# Designing an antibody Fv against a bacterial DUF86 domain-containing protein

The site on this bacterial DUF86 domain-containing protein posed a mixed chemical problem. Its largely helical surface set aromatic and aliphatic side chains among amides, hydroxyls and charges, most of them negative. An antibody had to cover the greasy parts while finding partners for the polar groups it shielded from water.

Target sequence: MDFAAFRSEPKTIAAVERKLQVISEAAVRLGTQADVLCPGLPWHNIRGIGNWLRHQYDRVDIETLWNTVTDDLPPLKVAVDRALNTPPPA

Starting Fv: VH: EVQLVESGGGLVQPGGSLRLSCAASGFTLGYPYMSWVRQAPGKGLEWVATIRAITGRTYYLDSVKGRFTISRDSSKNTLYLQMNSLRAEDTAVYYCAPGTGGKRLYWGQGTLVTVSS VL: DIQMTQSPSSLSASVGDRVTITCKASQNVDIRLAWYQQKPGKAPKTLIYLASDLHTGVPSRFSGSGSGTDFTLTISSLQPEDFATYFCLQRNSHPRTFGQGTKVEIK

This is the structural model for those sequences.
């Protein structure tokens, strides 16, 4: 799917927004435990996604959602997967 | 009102360093993209660096990689460009600009960097 | 890198004229193309984003069109405040790249 197709897909856009909101809410609920489990990830910014979706710009622009899904989520998933496979310190 | 104000420009010798600042007011830095764009005297616009707010990921013009570092400080609501190993060809007005579209975004006024011996 | 070529490099026009500026990308950039206006000694202003969407406060005489590799900025009836240099920028790929600019001058 390219950007123009994404822009014209209201259901896909809504699904992406919902998934980002769920990720942000999960990060808020984990609090500082997220930093212990997956150190080095930008948890402050991840927790703030919900506010960007709701409040700071009447709507998050579609180019930003696309860039987040295509550029930010894959490296984030790799980092989380790596952290979950690393034993916690004693 | 949203405002972006660049500062930190000046005259520096080749090989020197400067740190440019872009102070944001009227909104909180957490913008999806923030960029530095430059314009050499009498020349066109050139994209220099971008930082993504959500992940902190950065992108650079090839000729400045390893010499320039873009960063932000959310507590000061400020975007930075650390410029090391400056060369004469880095002489330009540097603008703080949004990396993506947005209805309420403005370019800053620019800060002049002159690199000469 | 994606090269952006603007045409013409400069033009002369009178108030009330219809002005068309083109921007051609060396590779597909989808609709992720923006247009900027710059007056001498001033910072650039965003006119259009996503090829055709007007930035807030931009007069409706400005319009953009195109996708893929060929893009057009049109000023339907040139006004005295529109004499400036215009740049396109592709935002599809890194590094992001500007066109060389088009200077619109008084005839």
């Amino acid at each position: 799917m390219d950007f123009a197709a994404f822009r014209s897909e209201p259901k896909t856009i809504a699904a992406v927004e919902r998934k980002l909101q769920v990720i942000s809410e999960a990060a808020v609920r984990l609090g500082t435990q997220a930093d212990v489990l997956c150190p080095g990830l930008p948890w402050h910014n991840i927790r703030g996604i919900g506010n960007w979706l709701r409040h700071q710009y009447d709507r998050v622009d579609i180019e930003t959602l696309w860039n987040t899904v295509t550029d930010d989520l894959p490296p984030l998933k790799v980092a989380v997967d790596r952290a979950l496979n690393t034993p916690p310190p004693a | 009102e949203v405002q972006l104000v660049e500062s930190g420009g000046g005259l520096v010798q080749p090989g020197g360093s400067l740190r440019l600042s872009c102070a944001a007011s009227g909104f909180t830095l957490g913008y999806p993209y923030m960029s530095w764009v430059r314009q050499a005297p009498g020349k066109g616009l050139e994209w220099v660096a971008t930082i993504r707010a959500i992940t902190g990921r950065t992108y650079y013009l090839d000729s400045v990689k390893g010499r320039f570092t873009i960063s932000r400080d959310s507590s000061k609501n400020t975007l930075y460009l650390q410029m090391n190993s400056l060369r004469a060809e880095d002489t330009a007005v540097y603008y703080c600009a949004p990396g993506t579209g947005g209805k309420r975004l403005y370019w800053g006024q620019g800060t002049l960097v002159t690199v000469s011996s | 890198d994606i090269q952006m070529t603007q045409s013409p490099s400069s033009l002369s026009a009178s108030v009330g004229d219809r002005v068309t500026i083109t921007c051609k990308a060396s590779q597909n950039v989808d609709i992720r193309l923006a247009w900027y206006q710059q007056k001498p000694g001033k910072a650039p202003k965003t006119l259009i984003y996503l090829a055709s969407d007007l930035h807030t406060g931009v007069p409706s005489r400005f319009s953009g069109s195109g996708s893929g590799t060929d893009f057009t900025l049109t000023i339907s009836s040139l006004q005295p405040e529109d004499f400036a240099t215009y740049f396109c920028l592709q935002r599809n790929s890194h590094p992001r790249t500007f066109g060389q600019g088009t200077k619109v001058e008084i005839k």

All structures and binding effects here were computed, not measured, and may be mistaken. Each mutant was built on and compared with the template, the best design up to that point. Numbering runs sequentially along each chain, not by an antibody scheme. Antibody residues are marked heavy-chain or light-chain, and all others belong to the target.

## 1. Heavy-chain R52P + G101K

This pair was predicted to be neutral, and the template was unchanged. In CDR-H2, heavy-chain Arg52 had lain against Asn67 and formed a salt bridge with Asp72, which proline only grazed. In CDR-H3, heavy-chain Lys101 stayed as peripheral as the glycine it replaced. The salt bridge appeared dispensable, unless the lysine masked its loss.

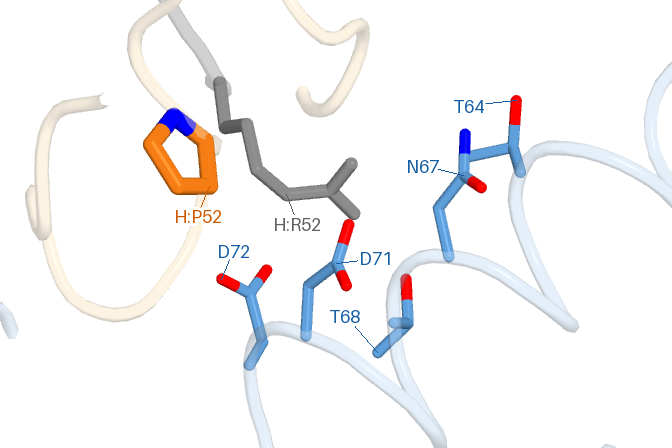
Heavy-chain R52P near target Asn67, Asp71 and Asp72, with the old side chain gray, the new one orange and target residues blue. Only one of the repeated predictions is pictured each time, with dashes for its possible hydrogen bonds; the description keeps to bonds found in a majority of the models.

## 2. Heavy-chain G30S + A53S

The two serines were predicted to be harmless but brought no gain, so neither was kept. Heavy-chain Ser30 in CDR-H1 only brushed Trp52 and Gln56. Heavy-chain Ser53 retained the alanine's backbone hydrogen bond to Asn45, an interaction that needs no particular side chain. Neither hydroxyl found a steady partner on the target.

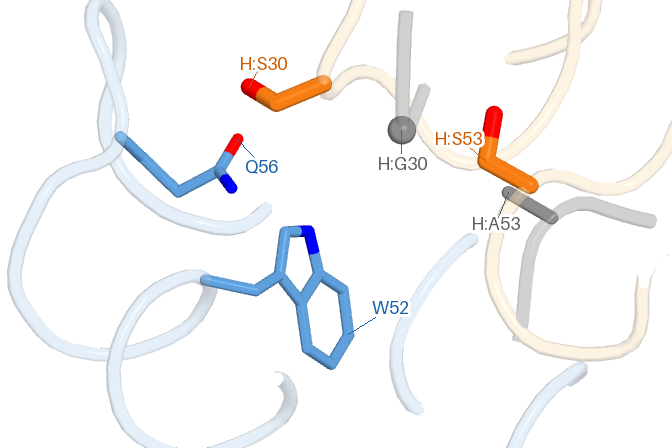
Heavy-chain A53S + G30S, with target Trp52 and Gln56.

## 3. Heavy-chain P32F + R52Y

This mutant outperformed the template in silico and took its place. Heavy-chain Tyr52 gave up the arginine's salt bridge to Asp72, but packed against Asn67 and Asp71 and hydrogen-bonded to the latter. Heavy-chain Phe32, like the proline, made no lasting target contact, although neighboring heavy-chain Tyr31 gained a backbone hydrogen bond to Trp52. Either the new ring at position 52 or a shift in CDR-H1 could have contributed.

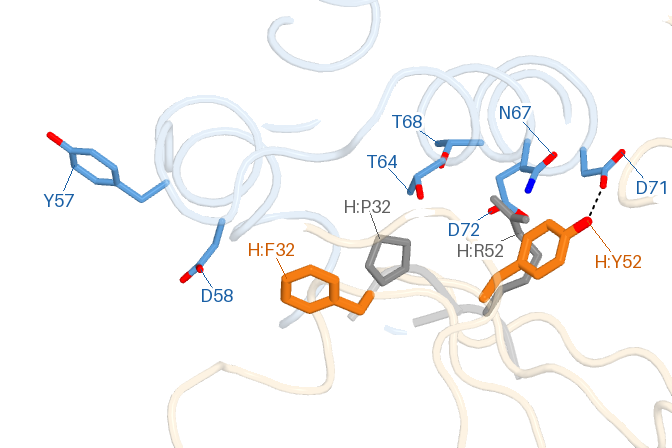
Heavy-chain R52Y + P32F, with target Asn67, Asp71 and Asp72 among the residues drawn.

## 4. Heavy-chain Y33D

The predicted effect was positive, and this mutant became the template. In CDR-H1, heavy-chain Tyr33 had rested on Thr64 and Asn67 and hydrogen-bonded to the Thr68 backbone. Aspartate kept the Thr64 packing and hydrogen-bonded to Asn67, whose amide is a natural donor for a carboxylate. Heavy-chain Tyr59 also gained a hydrogen bond to Asp71. The shorter side chain may have let the surrounding loops settle better.

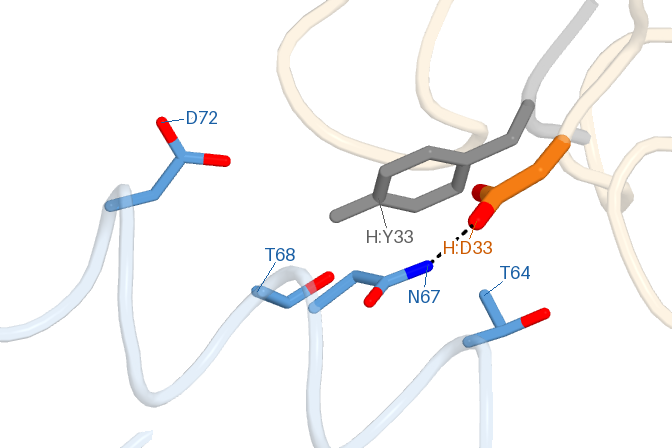
Heavy-chain Y33D beside target Thr64, Asn67 and Thr68.

## 5. Heavy-chain Y52E

Glutamate here was predicted to be neutral, so the tyrosine stayed. The replacement lost the Asn67 packing and the Asp71 hydrogen bond, and put a negative charge near Asp71 and Asp72. New contacts from heavy-chain Phe32 to Asp61 and heavy-chain Thr100 to Thr64 may have compensated, though others were lost. The contacts did not fully explain this tolerance.

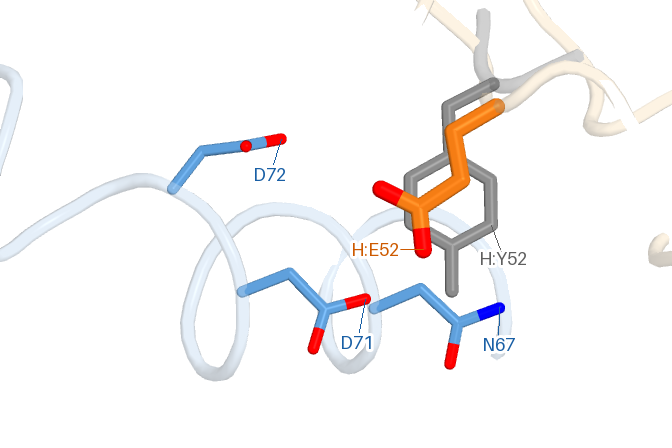
Heavy-chain Y52E with target Asn67, Asp71 and Asp72.

## 6. Heavy-chain I54L + light-chain D53N

Together these replacements were predicted to be harmful, and they were dropped. In CDR-H2, heavy-chain Leu54 kept the isoleucine's packing on Ile49, Trp52 and Thr68 and added Thr64. In CDR-L2, light-chain Asn53 reduced a salt bridge with Arg7 to a hydrogen bond. The lost charge pairing or leucine's different branching could have been responsible.

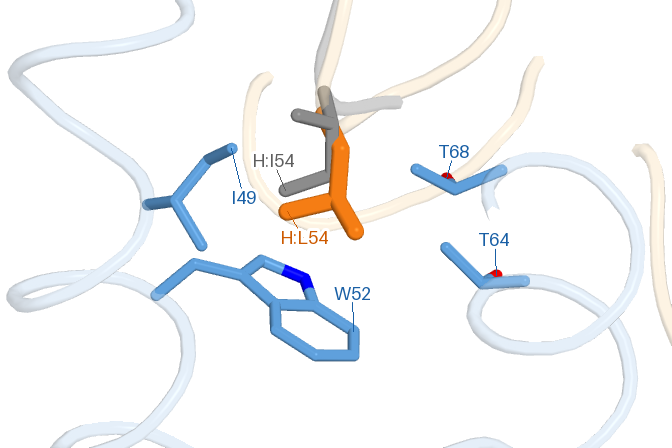
Heavy-chain I54L among target Ile49, Trp52, Thr64 and Thr68.

## 7. Heavy-chain Y52F + I54L

The mutant underperformed in silico and was set aside. Heavy-chain Phe52 still lay against Asn67 and Asp71 but lacked the hydroxyl to hydrogen-bond with Asp71. Heavy-chain Leu54 kept its hydrophobic neighbors and made a backbone hydrogen bond to Asn45. Since glutamate at position 52 had lost the Asp71 bond without penalty, suspicion fell on the leucine shared with the previous mutant, although it was never tested alone.

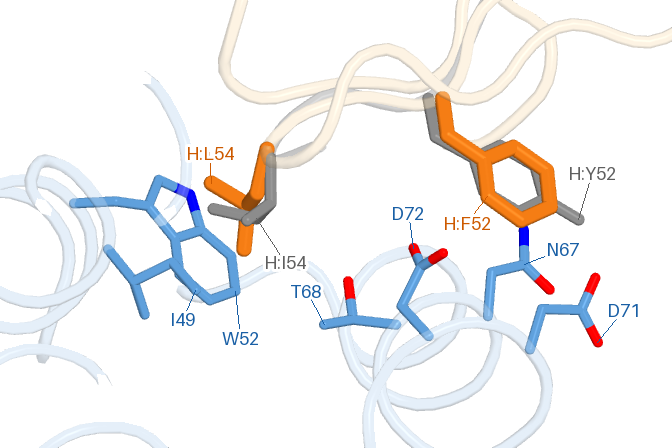
Heavy-chain I54L + Y52F, with target Ile49, Trp52, Asn67 and Asp71.

## 8. Light-chain D53E

Lengthening this acid was predicted to be neutral, and the template kept its aspartate. Light-chain Glu53 preserved the salt bridge with Arg7 and added some packing against it. A flexible arginine could presumably meet a carboxylate at either length.

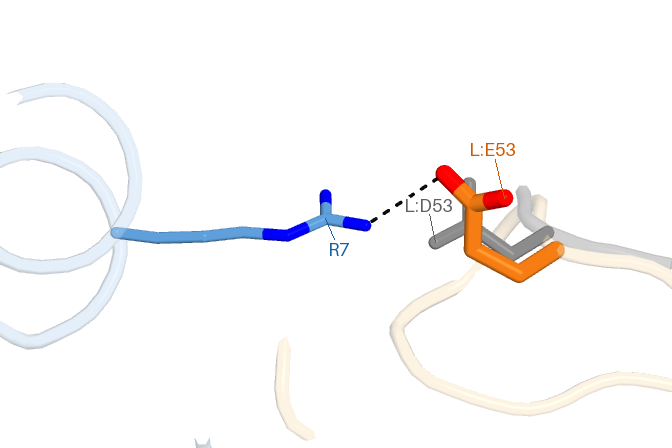
Light-chain D53E next to target Arg7.

## 9. Light-chain R32E

This charge reversal was predicted to be strongly deleterious and was discarded. In CDR-L1, light-chain Arg32 had packed against Phe3, formed a salt bridge with Glu63 and hydrogen-bonded to Asn67. The mutant could not be placed reliably on the target, so its contacts were unknown. Glutamate probably turned the attraction to Glu63 into repulsion.

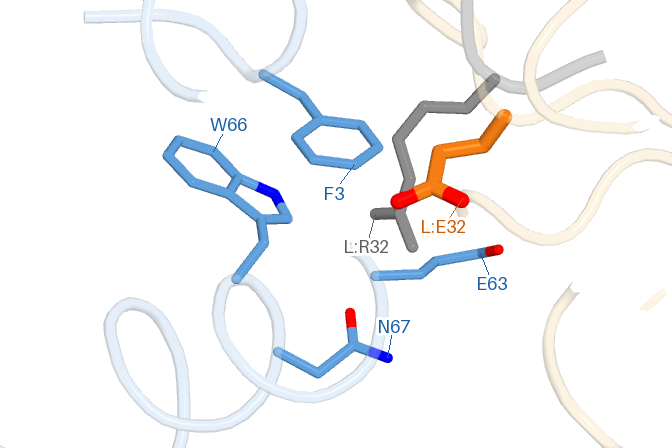
Light-chain R32E, with target Phe3, Glu63, Trp66 and Asn67.

## 10. Heavy-chain A53S + light-chain D30F

The predicted effect was sharply negative, and the template stood. No dependable binding arrangement emerged. Heavy-chain Ala53 had hardly reached Thr64, whereas light-chain Asp30 in CDR-L1 had packed on Phe3 and Ala4 and hydrogen-bonded to their backbone, despite the like charge of nearby Asp2. A carboxylate suits the exposed backbone amides at the start of a helix, and phenylalanine cannot bond to them in that way. With the serine tolerated in an earlier pair, the phenylalanine was the likelier cause.

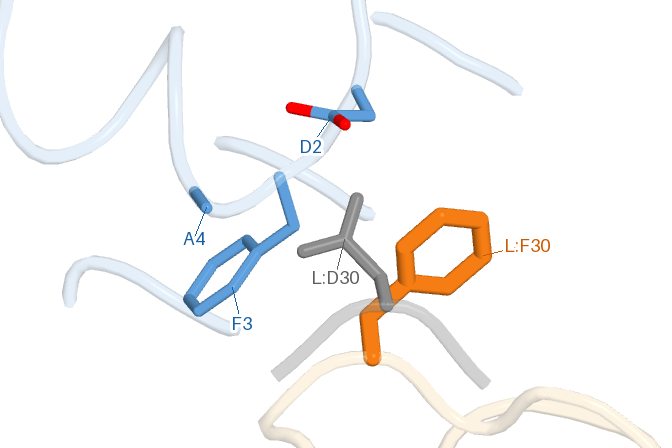
Light-chain D30F, with target Asp2, Phe3 and Ala4.

## 11. Heavy-chain Y31P + light-chain I31R

This combination underperformed by a wide margin in silico and was not kept. Heavy-chain Pro31 retained the backbone hydrogen bond to Trp52 but lost the tyrosine's packing against it. In CDR-L1, light-chain Arg31 gave up the isoleucine's contacts with Phe3 and Ala4 and brought a positive charge close to Arg7. Heavy-chain Arg57 and Tyr59 also lost their bonds to Asp71. Both replacements removed nonpolar packing, and their shares could not be separated.

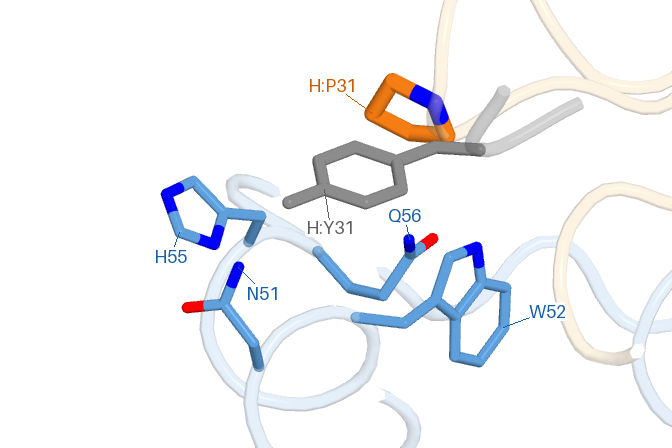
Heavy-chain Y31P near target Asn51, Trp52, His55 and Gln56.

## 12. Heavy-chain Y31H + R57P

These replacements were predicted to be deleterious and went no further. Heavy-chain His31 preserved both the packing and the backbone bond to Trp52. In CDR-H2, heavy-chain Pro57 still touched Asp72 but lost the arginine's salt bridge to it and hydrogen bond to the Asp71 backbone. Heavy-chain Thr55 also stopped packing on Asp72. The contacts pointed mainly to the proline, which left this acidic pair without the arginine's countercharge.

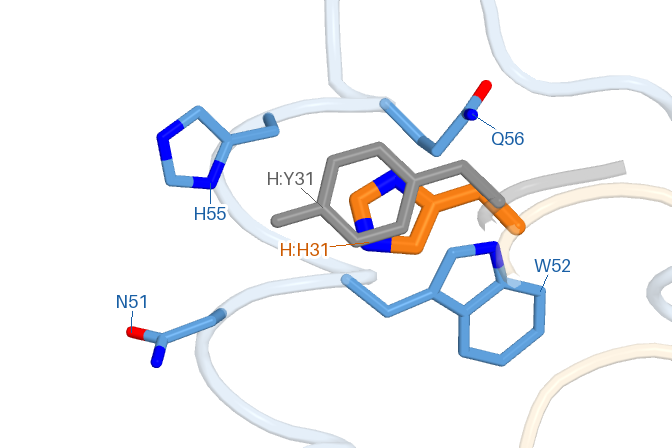
Heavy-chain Y31H beside target Trp52 and His55.

## 13. Heavy-chain G102T + light-chain R96Y

The pair was predicted to be beneficial and was adopted as the template. In CDR-H3, heavy-chain Thr102 packed against Asp61, which glycine had only skimmed, and heavy-chain Ile54 gained packing on Asn45. In CDR-L3, light-chain Tyr96 remained as marginal to Asn67 as the arginine had been. Threonine may have filled a gap or steadied its loop, but an indirect contribution from the tyrosine was also possible.

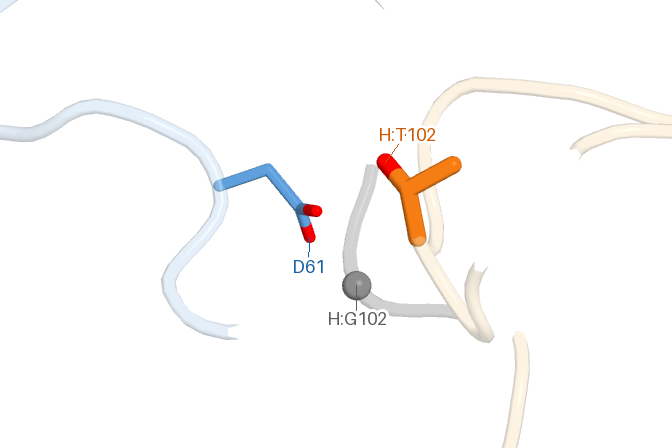
Heavy-chain G102T next to target Asp61.

## 14. Heavy-chain Y31T + T100N

The predicted effect was negative, so the template was retained. Heavy-chain Thr31 kept the backbone bond to Trp52 but lost the ring's packing on Trp52 and His55. In CDR-H3, heavy-chain Asn100 stayed against Glu63 while trading a hydrogen bond to Asp61 for one to Thr64. Heavy-chain Ile54 shifted its contacts from Asn45 toward Thr64 and Thr68. Either the missing ring or the exchanged bond could have accounted for the decline.

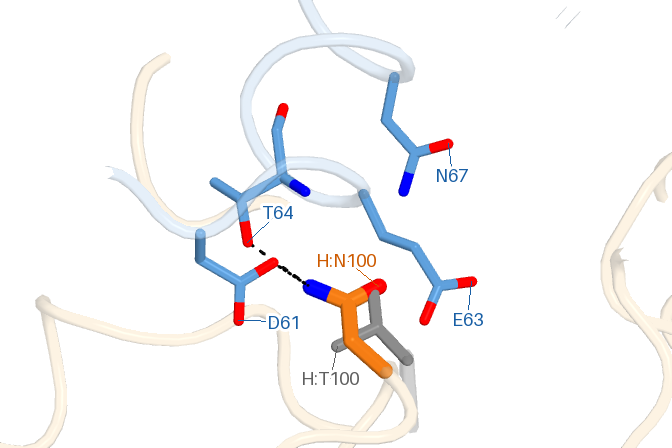
Heavy-chain T100N among target Asp61, Glu63, Thr64 and Asn67.

## 15. Heavy-chain Y52F + light-chain R32K

This mutant was predicted to be very harmful and was rejected. Heavy-chain Phe52 kept only its Asn67 contact, and heavy-chain Tyr59 lost its bond to Asp71 as well. Light-chain Lys32 still packed on Phe3 but made neither the Glu63 salt bridge nor the Asn67 hydrogen bond. Lysine's single amine apparently could not bridge two partners as arginine's broad guanidinium had, though the phenylalanine may have added to the loss.

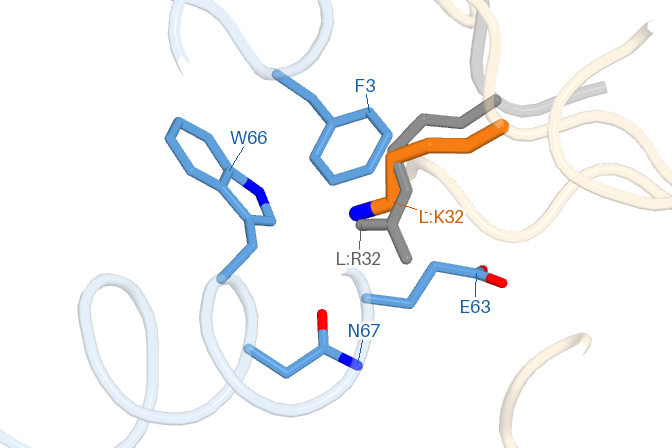
Light-chain R32K, with target Phe3, Glu63, Trp66 and Asn67.

## The best design and what this target wants

Mutant 13 was the best overall, carrying heavy-chain P32F + Y33D + R52Y + G102T and light-chain R96Y. It far outperformed the starting Fv in silico, although its modelled interface was only moderately certain.

Final Fv: VH: EVQLVESGGGLVQPGGSLRLSCAASGFTLGYFDMSWVRQAPGKGLEWVATIYAITGRTYYLDSVKGRFTISRDSSKNTLYLQMNSLRAEDTAVYYCAPGTGTKRLYWGQGTLVTVSS VL: DIQMTQSPSSLSASVGDRVTITCKASQNVDIRLAWYQQKPGKAPKTLIYLASDLHTGVPSRFSGSGSGTDFTLTISSLQPEDFATYFCLQRNSHPYTFGQGTKVEIK

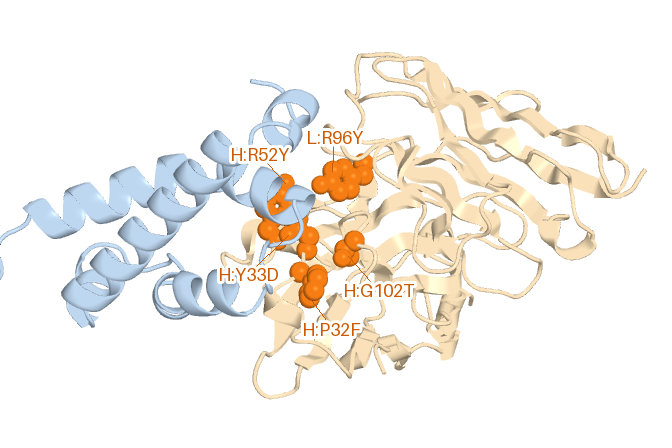
The final complex, with the target pale blue, the antibody pale orange and side chains that differ from the start as orange spheres.

On the light chain, the predictions favored Arg32 bridging Glu63 and Asn67, with Arg91 also pairing with Glu63. They favored a backbone-bonding aspartate at light-chain position 30, nonpolar light-chain Ile31 and Leu50 against Phe3, and an acid of either length at light-chain position 53 facing Arg7.

On the heavy chain, the preferred pattern was an aromatic ring at 31 and isoleucine at 54 against Trp52, a short acid at 33 for Asn67, arginine at 57 for Asp71 and Asp72, and threonines at 100 and 102 beside Asp61. Tyrosine was retained at heavy-chain position 52, though glutamate did about as well. Many of these preferences came from paired replacements and remained inferences.

The clearest thing to avoid, by these predictions, was an acid at light-chain position 32. Mutants with lysine there, phenylalanine at light-chain 30 or arginine at light-chain 31 also fared very poorly, and those with leucine at heavy-chain 54 or proline at heavy-chain 31 or 57 all fell below their templates.